Designing a minibinder against holo-[acyl-carrier-protein] synthase

The target, holo-[acyl-carrier-protein] synthase from Gammaproteobacteria: MMPTGTGIDIVEVERIKTILAQKNGPRFMQKILHASEISECQSYSNQAAYVAKRFAVKEAMAKALGTGIGTQLAFTDMYVEHDALGKPELKFTQDCTQRLNLQDKHVLLSIADEAAYAVAHVMLFAK

The starting design, a helical minibinder of 86 residues: SIKEVLKYYIKSFSKENSKFAKEFLKTLLELYKKHPKLSDKIILKLFGEYFKTFAYFLKNNGDYEEYAKKFKSFLFFDSLSSLLSS

Folding the sequences together gives this model.
């Protein structure tokens, strides 16, 4: 079984914090986060770190697919959930899944962060 | 020296024909080269998270035990896990 795509992205937390502090910060958050993630983010004390991780994840997925972020794959088409073991899993809206045939792929997500950076890696395998 | 660690793992997996781990480690080397100020700790954390995620994937797809045995046979995995815990 061979990977069909891979992507990695790194995001500086301070850059996100600066954007969120501007008057357009709430609009930026709505552009990056799926509705379920916006709700979850409200319970976090460090919202910039939360958004930085999600931004890195979604950029890594776009790189792995080769589509970039756009009409085929928007930021809000994606959201992260955690399984019973606490592992992050990348999920997609139904429309996005059908449009990109994601039901036929395994999507493996890895996230690491520290105070200054969030890094995400996505690897794709055909089923 | 994280570069030496990554190079060691790349050589070790090439004997076992594990293309998944090799591709990931090459990706980490490229990220490290592109971002030279990136801390070794975050790279090691991402490596650890990848192995956890991939191990879980293989557990559901039948190759877990052979993968885990080969990876655990490297003394470095215990050292990497320790670094990620600190």
């Amino acid at each position: 079984m061979m990977p069909t795509g891979t992507g990695i992205d790194i995001v500086e937390v301070e850059r996100i914090k600066t954007i969120l502090a501007q008057k357009n910060g709430p609009r930026f958050m709505q552009k990056i986060l799926h509705a379920s993630e916006i709700s979850e983010c409200q319970s976090y004390s460090n919202q910039a770190a939360y958004v930085a991780k999600r931004f890195a994840v979604k950029e890594a997925m776009a790189k792995a697919l080769g589509t970039g972020i756009g009409t085929q794959l928007a930021f809000t088409d994606m959201y992260v959930e955690h399984d019973a073991l606490g592992k992050p899993e990348l999920k997609f809206t139904q429309d996005c899944t059908q449009r990109l045939n994601l039901q036929d792929k395994h999507v493996l997500l890895s996230i690491a962060d520290e105070a200054a950076y969030a890094v995400a890696h996505v690897m794709l395998f055909a089923k | 020296s994280i570069k030496e660690v990554l190079k060691y793992y790349i050589k070790s997996f090439s004997k076992e024909n594990s293309k998944f781990a090799k591709e990931f480690l090459k990706t980490l080397l490229e990220l490290y080269k592109k971002h030279p100020k990136l801390s070794d700790k975050i790279i090691l954390k991402l490596f650890g998270e990848y192995f956890k995620t991939f191990a879980y994937f293989l557990k559901n797809n039948g190759d877990y035990e052979e993968y885990a045995k080969k990876f655990k046979s490297f003394l470095f995995f215990d050292s990497l896990s320790s670094l990620l815990s600190s």

The site lay mainly on the target's beta strands. It offered hydrophobic side chains such as Ile8, Ile10, Leu108, Val119 and Phe125, polar ones such as Ser110, Glu114 and His121, and a loop beginning at Met1. The binder rested its second and third helices, and the loop between them, on this surface. All structures and binding effects described here were computed, and none was measured. Each variant was made from the current lead, the best design up to that point, and compared with it.

Variant 1 changed leucine 31 to isoleucine, leucine 38 to valine and phenylalanine 54 to tyrosine. Leu31, in the binder's second helix, had touched target Ile8; Leu38, in the loop, target Ile10 and Tyr117; and Phe54, in the third helix, target Leu108 and Phe125. Predicted affinity increased, and all three mutations were carried forward. Ile31 now also reached target Ile10, while Val38 kept the same partners. Tyr54 lay against target Met123 and Phe125 and hydrogen-bonded to the Met1 backbone. Tyrosine adds a polar tip without giving up aromatic packing, which may have helped, but the credit could not be divided.

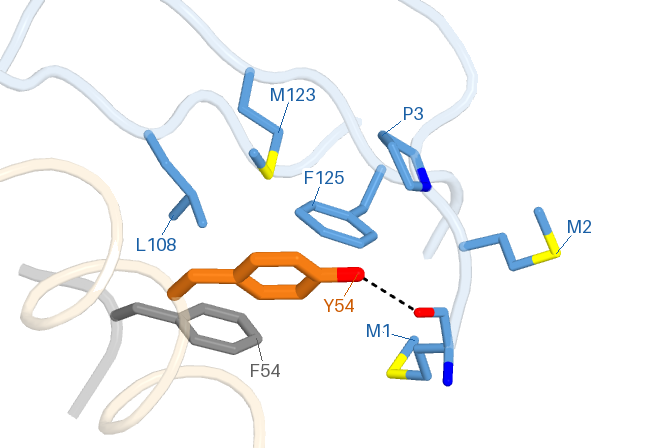
Phenylalanine 54 to tyrosine near target Met1, Leu108, Met123 and Phe125, with the old side chain gray, the new one orange and target residues blue. Dashes in these pictures mark polar contacts in a single prediction; the description keeps to bonds found in a majority of the models.

Variant 2 changed glutamate 49 to leucine and tyrosine 54 to arginine, both in the third helix. The backbone of Glu49 had hydrogen-bonded to target Ser110, and Tyr54 had contacted target Met1, Met123 and Phe125. The pair was predicted to be strongly deleterious, and no reliable complex was modelled. Placing a charge against a hydrophobic patch was one plausible cause, though either mutation could have contributed.

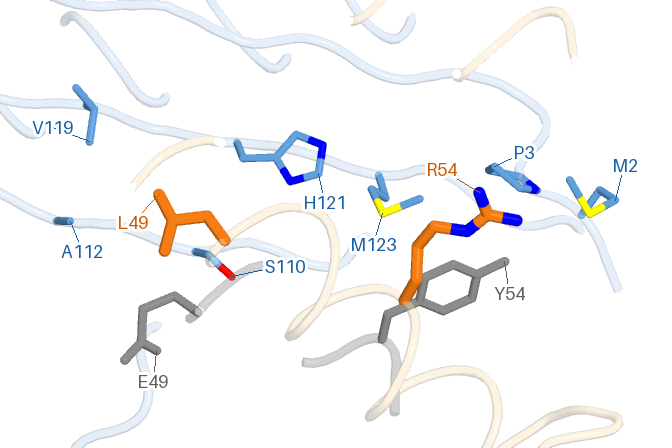
Tyrosine 54 to arginine and glutamate 49 to leucine, with target Pro3, Ser110, His121 and Met123.

Variant 3 changed leucine 46 to phenylalanine and phenylalanine 57 to isoleucine. In the same helix, Leu46 had covered target Ser110, Ala112, Val119 and Ala120, while Phe57 had lain against target Met1, His106, Leu108 and Phe125. Predicted affinity fell sharply, leaving no trustworthy binding geometry. A ring might have been too bulky at 46, or isoleucine too small at 57.

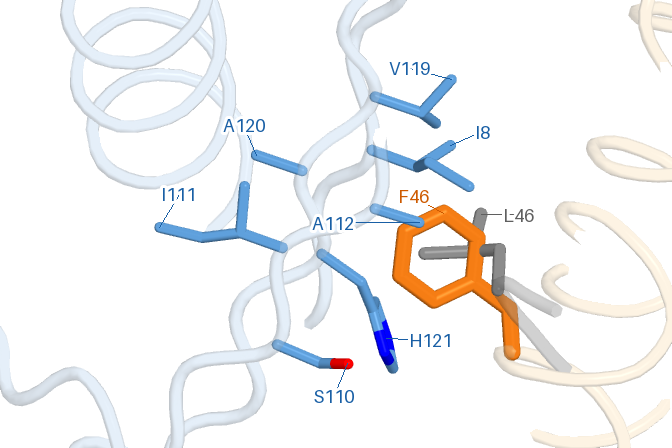
Leucine 46 to phenylalanine, with target Ser110, Ala112, Val119 and Ala120.

Variant 4 changed only phenylalanine 57 to leucine, replacing the ring that met target Met1, His106, Leu108 and Phe125. This was predicted to destabilize the complex severely. Leu57 retained only target Phe125. Although binder Lys45 gained a hydrogen bond, those from binder residues 49, 53 and 54 disappeared. Hydrophobicity alone was evidently insufficient: the broad ring probably bridged this patch and kept the helix seated.

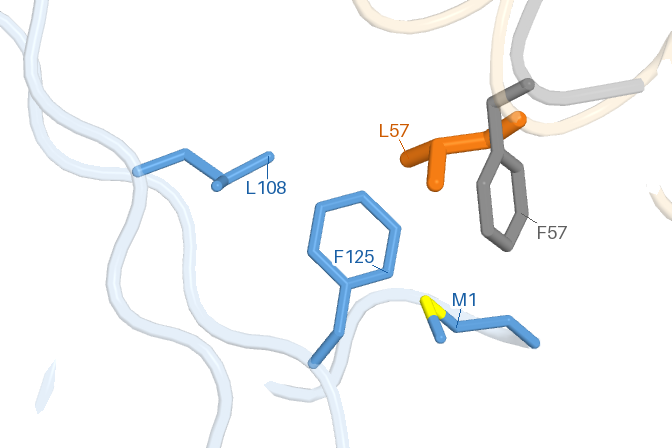
Phenylalanine 57 to leucine beside target Met1, Leu108 and Phe125, with the old binder laid onto the new pose.

Variant 5 changed lysine 41 to arginine and tyrosine 54 to leucine. Lys41, in the third helix, had no lasting target contact, whereas Tyr54 had engaged target Met1, Met123 and Phe125. Predicted affinity decreased. Arg41 also stayed free, and Leu54 touched only target Phe125, lacking the hydroxyl needed to bond to Met1. Hydrogen bonds from binder residues 49, 53 and 63 were lost too, suggesting a looser fit.

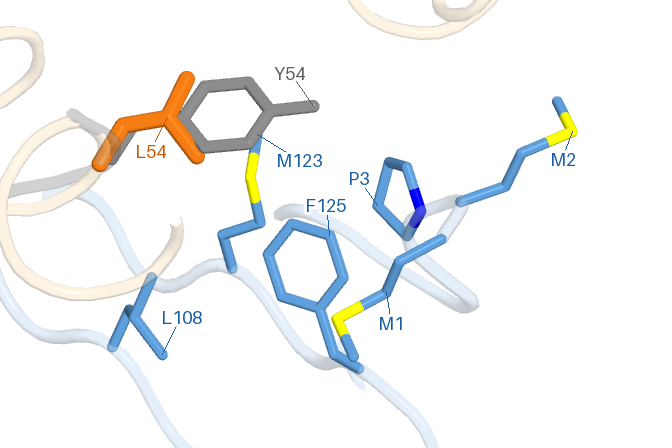
Tyrosine 54 to leucine, with target Met1, Met123 and Phe125.

Variant 6 changed lysine 41 to arginine alone, at a position that had no steady partner on the target. The mutation was predicted to be neutral and was not kept. Arginine preserved the charge and found no partner either. This pointed to Leu54 as the likely source of the preceding variant's loss.

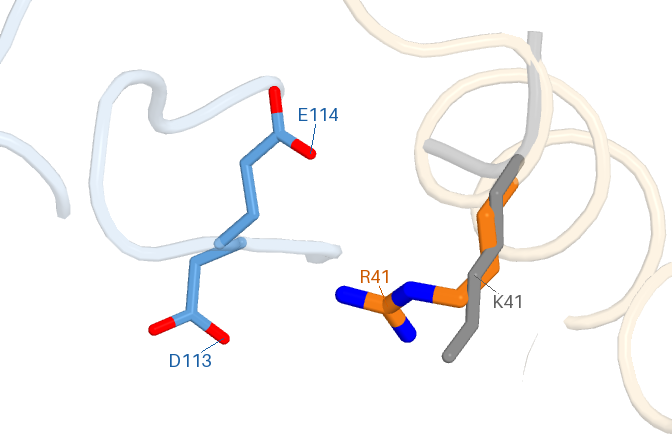
Lysine 41 to arginine, with target Asp113 and Glu114.

Variant 7 changed glutamate 16 to methionine, threonine 27 to isoleucine and phenylalanine 57 to isoleucine. Glu16, in the first helix, had made no regular contact; Thr27, in the second, had touched target Ile8; and Phe57 had occupied the patch around target Leu108. The combination was predicted to be highly deleterious, and the binder could not be placed with confidence. Losing the ring at 57 was the leading suspect, given variant 4, but the other mutations were not cleared.

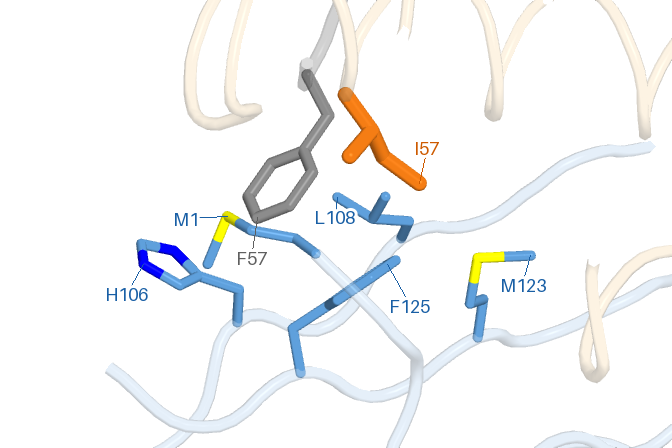
Phenylalanine 57 to isoleucine near target Met1, His106, Leu108 and Phe125, with the variant laid onto the earlier design's pose.

Variant 8 changed tyrosine 50 to isoleucine in the third helix, where the ring had rested on target His121 and Met123. Predicted affinity was essentially unchanged, so the current lead stood. Ile50 kept only target His121. Binder Lys45 gained a salt bridge to target Asp113 and binder Thr53 a hydrogen bond to the target Leu109 backbone, while binder Tyr54 and Asp63 lost their bonds to target Met1. The gains and losses may have cancelled.

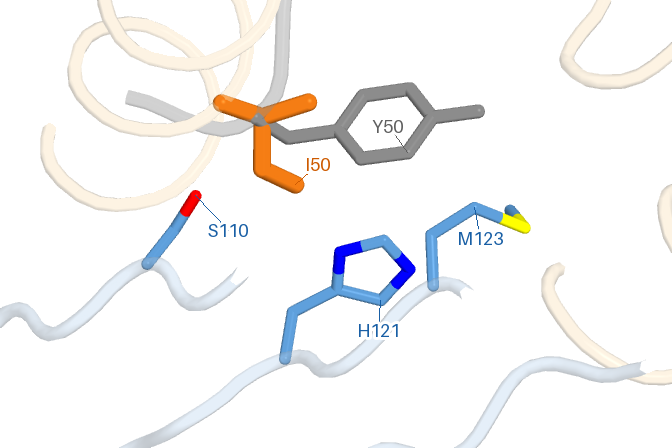
Tyrosine 50 to isoleucine, with target Ser110, His121 and Met123.

Variant 9 changed glutamate 49 to aspartate and phenylalanine 57 to isoleucine. Glu49 had bonded to target Ser110 through its backbone, and Phe57 had contacted target Met1, His106, Leu108 and Phe125. Together they were predicted to destabilize the complex. Asp49 both touched and hydrogen-bonded to target Ser110, but Ile57 missed target His106, and some packing by the second helix was lost. The missing ring again seemed the likelier cause.

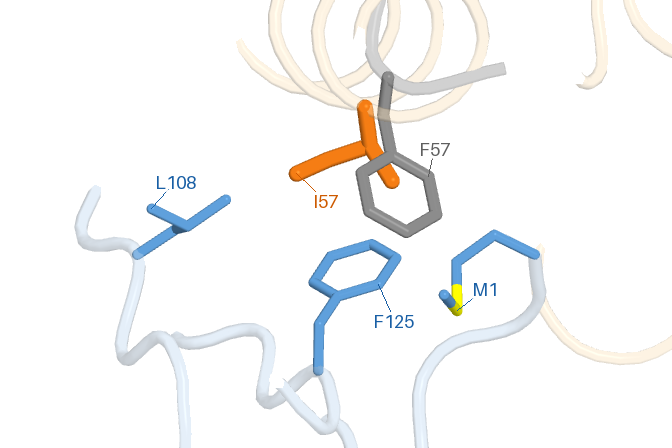
Phenylalanine 57 to isoleucine beside target Met1, Leu108 and Phe125, with the old binder laid onto the new pose.

Variant 10 changed isoleucine 42 to arginine. This third-helix residue had nestled among target Ala112, Asp113, Glu114, Tyr117 and Val119. The mutation was predicted to be deleterious. Arg42 formed a salt bridge with target Glu114 but gave up the packing, and binder residues 46 and 49 lost contact with target Ser110. An ion pair competes with water, and here it apparently could not repay the loss of a fitted hydrophobic side chain.

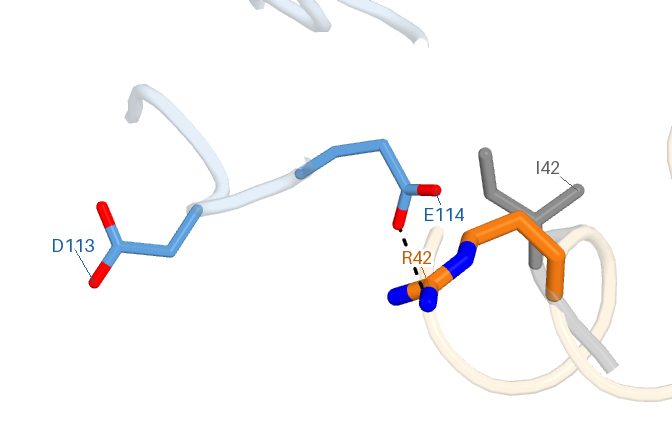
Isoleucine 42 to arginine beside target Asp113 and Glu114, with the old binder laid onto the new pose.

Variant 11 changed isoleucine 2 to leucine and leucine 46 to isoleucine. Ile2, in the first helix, had no persistent target contact, and Leu46 had covered target Ser110, Ala112, Val119 and Ala120. The pair was predicted to stabilize the complex, making this the current lead. Ile46 kept those partners and added target Ile111 and His121. Branching nearer the backbone may have suited the flat strand surface, although Leu2, still without a partner, could have helped through the binder's fold.

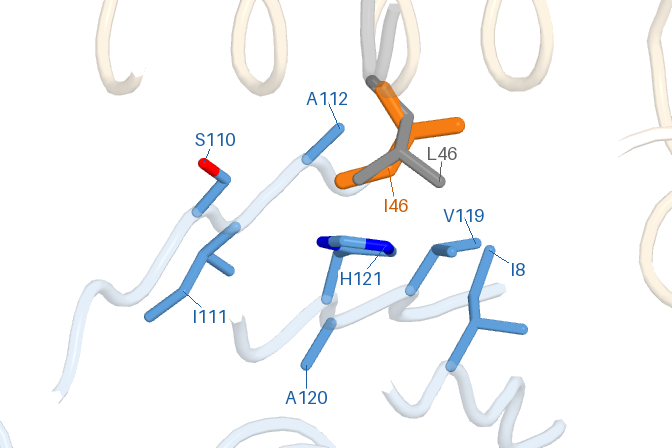
Leucine 46 to isoleucine, with target Ser110, Ile111, Ala112, Val119, Ala120 and His121.

Variant 12 changed tyrosine 50 to isoleucine in this new background, where the ring still touched target His121 and Met123. Predicted affinity increased, and the mutation was kept. Ile50 contacted only target His121, so its contacts did not explain the gain. However, binder Tyr54 and Asp63 lost no bonds this time. Ile46, one helical turn away, may have altered the fit, a reminder that a mutation's effect can depend on its neighbours.

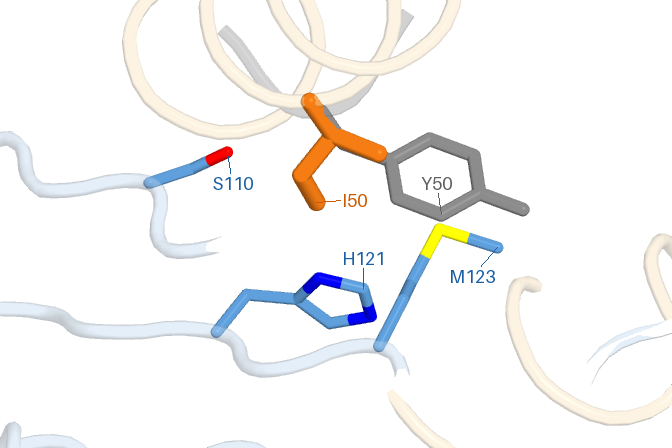
Tyrosine 50 to isoleucine, with target Ser110, His121 and Met123.

Variant 13 changed valine 38 to phenylalanine and tyrosine 54 to leucine. Val38 had touched target Ile10 and Tyr117, while Tyr54 had lain on target Phe125 and bonded to the Met1 backbone. A large decrease in affinity was predicted. Leu54 again lost that bond. Phe38 kept its partners, but binder His35 lost target Tyr117 and binder Ser39 lost its hydrogen bond to target Glu114. The bulky ring may have crowded the loop, compounding the loss at 54.

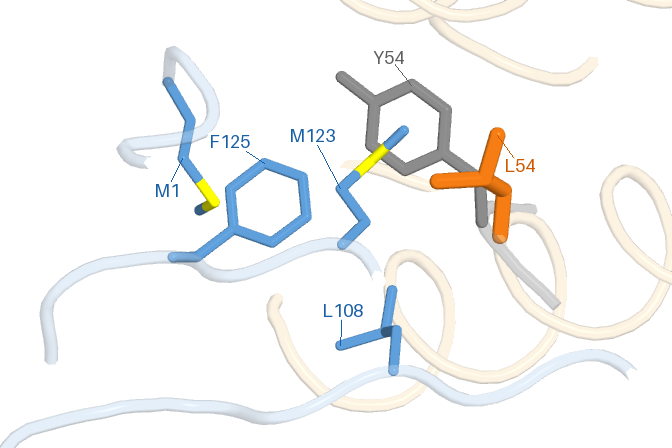
Tyrosine 54 to leucine, with target Met1, Leu108, Met123 and Phe125.

Variant 14 changed phenylalanine 24 to leucine and glutamate 65 to lysine. Phe24, in the second helix, had only grazed target His121, and Glu65, in the fourth, had no stable target contact. The combination was predicted to be deleterious. Leu24 still brushed target His121 and Lys65 remained free, so the contacts offered no explanation.

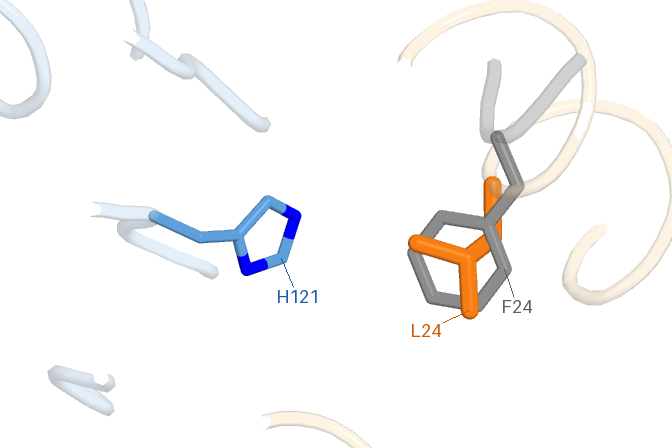
Phenylalanine 24 to leucine, with target His121.

Variant 15 changed lysine 19 to serine and threonine 53 to asparagine. Lys19, in the second helix, had touched target Met2. Thr53, in the third, had leaned on target Leu108 and hydrogen-bonded to Ser110. Predicted affinity decreased. Ser19 no longer reached the target, and Asn53 bonded to target Ser110 and the Leu109 backbone but left Leu108. An added hydrogen bond apparently did not make up for the packing surrendered by the two mutations.

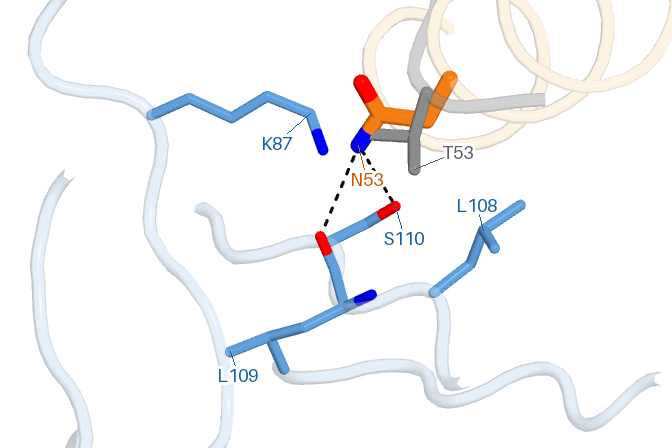
Threonine 53 to asparagine, with target Leu108, Leu109 and Ser110.

Variant 16 changed isoleucine 42 to leucine, asparagine 61 to lysine and serine 81 to glutamate. Ile42 had contacted target Ala112, Asp113 and Glu114; Asn61, in the third helix, had skimmed target Met1; and Ser81, in the fourth, had no steady partner. The set was predicted to destabilize the complex. Leu42 added target Tyr117 and Val119, and Glu81 stayed free. Lys61 pressed against target Met1, and binder Tyr54 lost its hydrogen bond there, so the lysine may have disturbed that end of the interface.

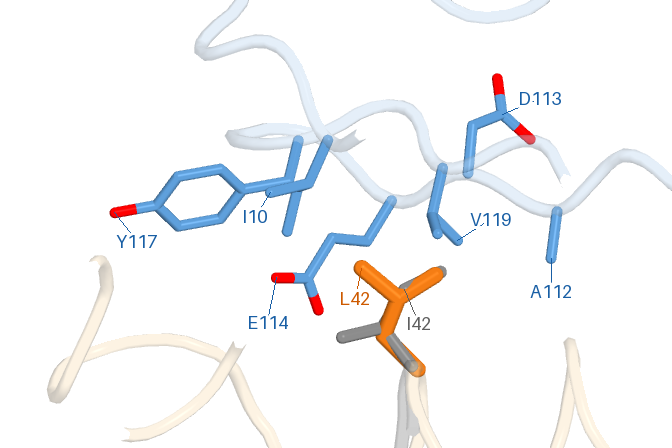
Isoleucine 42 to leucine, with target Ala112, Asp113, Glu114, Tyr117 and Val119.

Variant 17 changed isoleucine 31 to leucine, restoring the starting residue where isoleucine had touched target Ile8 and Ile10. This reversal was predicted to be deleterious. Leu31 kept both partners and also reached target Val119, yet binder Ser39 lost its hydrogen bond to target Glu114. Leucine's different shape may have shifted the adjoining loop. The result supported a role for Ile31 in variant 1 and showed that wider contact need not raise predicted affinity.

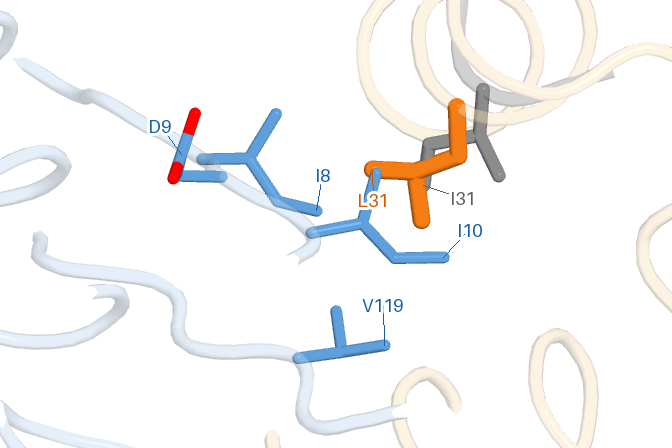
Isoleucine 31 to leucine, with target Ile8, Ile10 and Val119.

Variant 18 changed glutamate 49 to aspartate and tyrosine 67 to alanine. Glu49 had bonded to target Ser110 through its backbone, and Tyr67, in the fourth helix, had no lasting target contact. The pair was predicted to be beneficial and entered the current lead. Asp49 sat against target Ser110 and hydrogen-bonded to it, while binder Thr53 lost its own bond there. Binder Glu30 gained contact with target Ile8 and a salt bridge to Lys63. The shorter acid probably suited the nearby serine, though Ala67, itself making no contact, may have helped the helices settle.

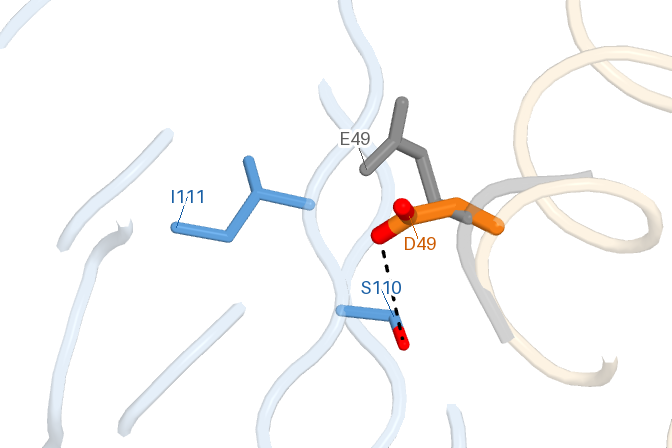
Glutamate 49 to aspartate, with target Ser110 and Ile111.

Variant 19 changed phenylalanine 24 to leucine and isoleucine 42 to leucine. Phe24 had lightly touched target Met123, and Ile42 had sat among target Ala112, Asp113, Glu114, Tyr117 and Val119. The pair was predicted to be neutral and was not kept. Leu24 grazed target His121, and Leu42 retained all of isoleucine's partners. Both leucines seemed tolerable, which shifted suspicion for the losses in variants 14 and 16 toward their other mutations.

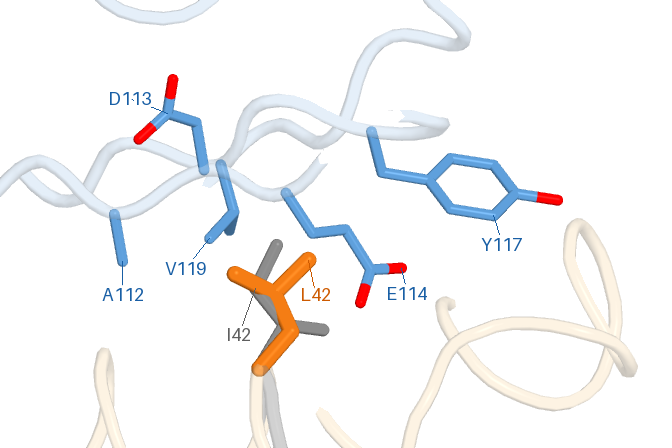
Isoleucine 42 to leucine, with target Ala112, Asp113, Glu114, Tyr117 and Val119.

The best design overall was variant 18, with a confidently modelled interface and a predicted affinity far above that of the start. It carried Leu2, Ile31, Val38, Ile46, Asp49, Ile50, Tyr54 and Ala67.

Its sequence: SLKEVLKYYIKSFSKENSKFAKEFLKTLLEIYKKHPKVSDKIILKIFGDIFKTYAYFLKNNGDYEEAAKKFKSFLFFDSLSSLLSS

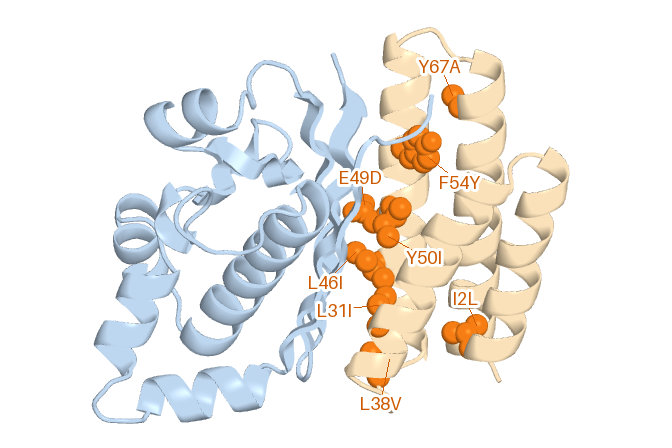
The final complex, with the target pale blue, the binder pale orange and the side chains that differ from the start as orange spheres.

The predictions favored a binder with aromatic residues at one end of its third helix: phenylalanine at 57 against target Met1, His106, Leu108 and Phe125, and tyrosine at 54, packing on target Phe125 and bonding to the Met1 backbone. Along the strands they favored compact aliphatic residues, with binder Ile31 on target Ile8 and Ile10, isoleucine or leucine at 42 and isoleucine at 46 over target Ala112 and Val119, and, alongside Ile46, isoleucine at 50 on target His121. Binder Val38, Asp49 and Thr53 also suited the modelled interface, although none was tested alone.

The predictions argued most clearly against removing the rings at binder positions 54 and 57, placing arginine at 42, or returning to leucine at 31. Phenylalanine at 38 or 46 was also suspect, but appeared only beside other damaging mutations. In these models, an extra salt bridge or hydrogen bond was a poor trade for well-fitted hydrophobic packing.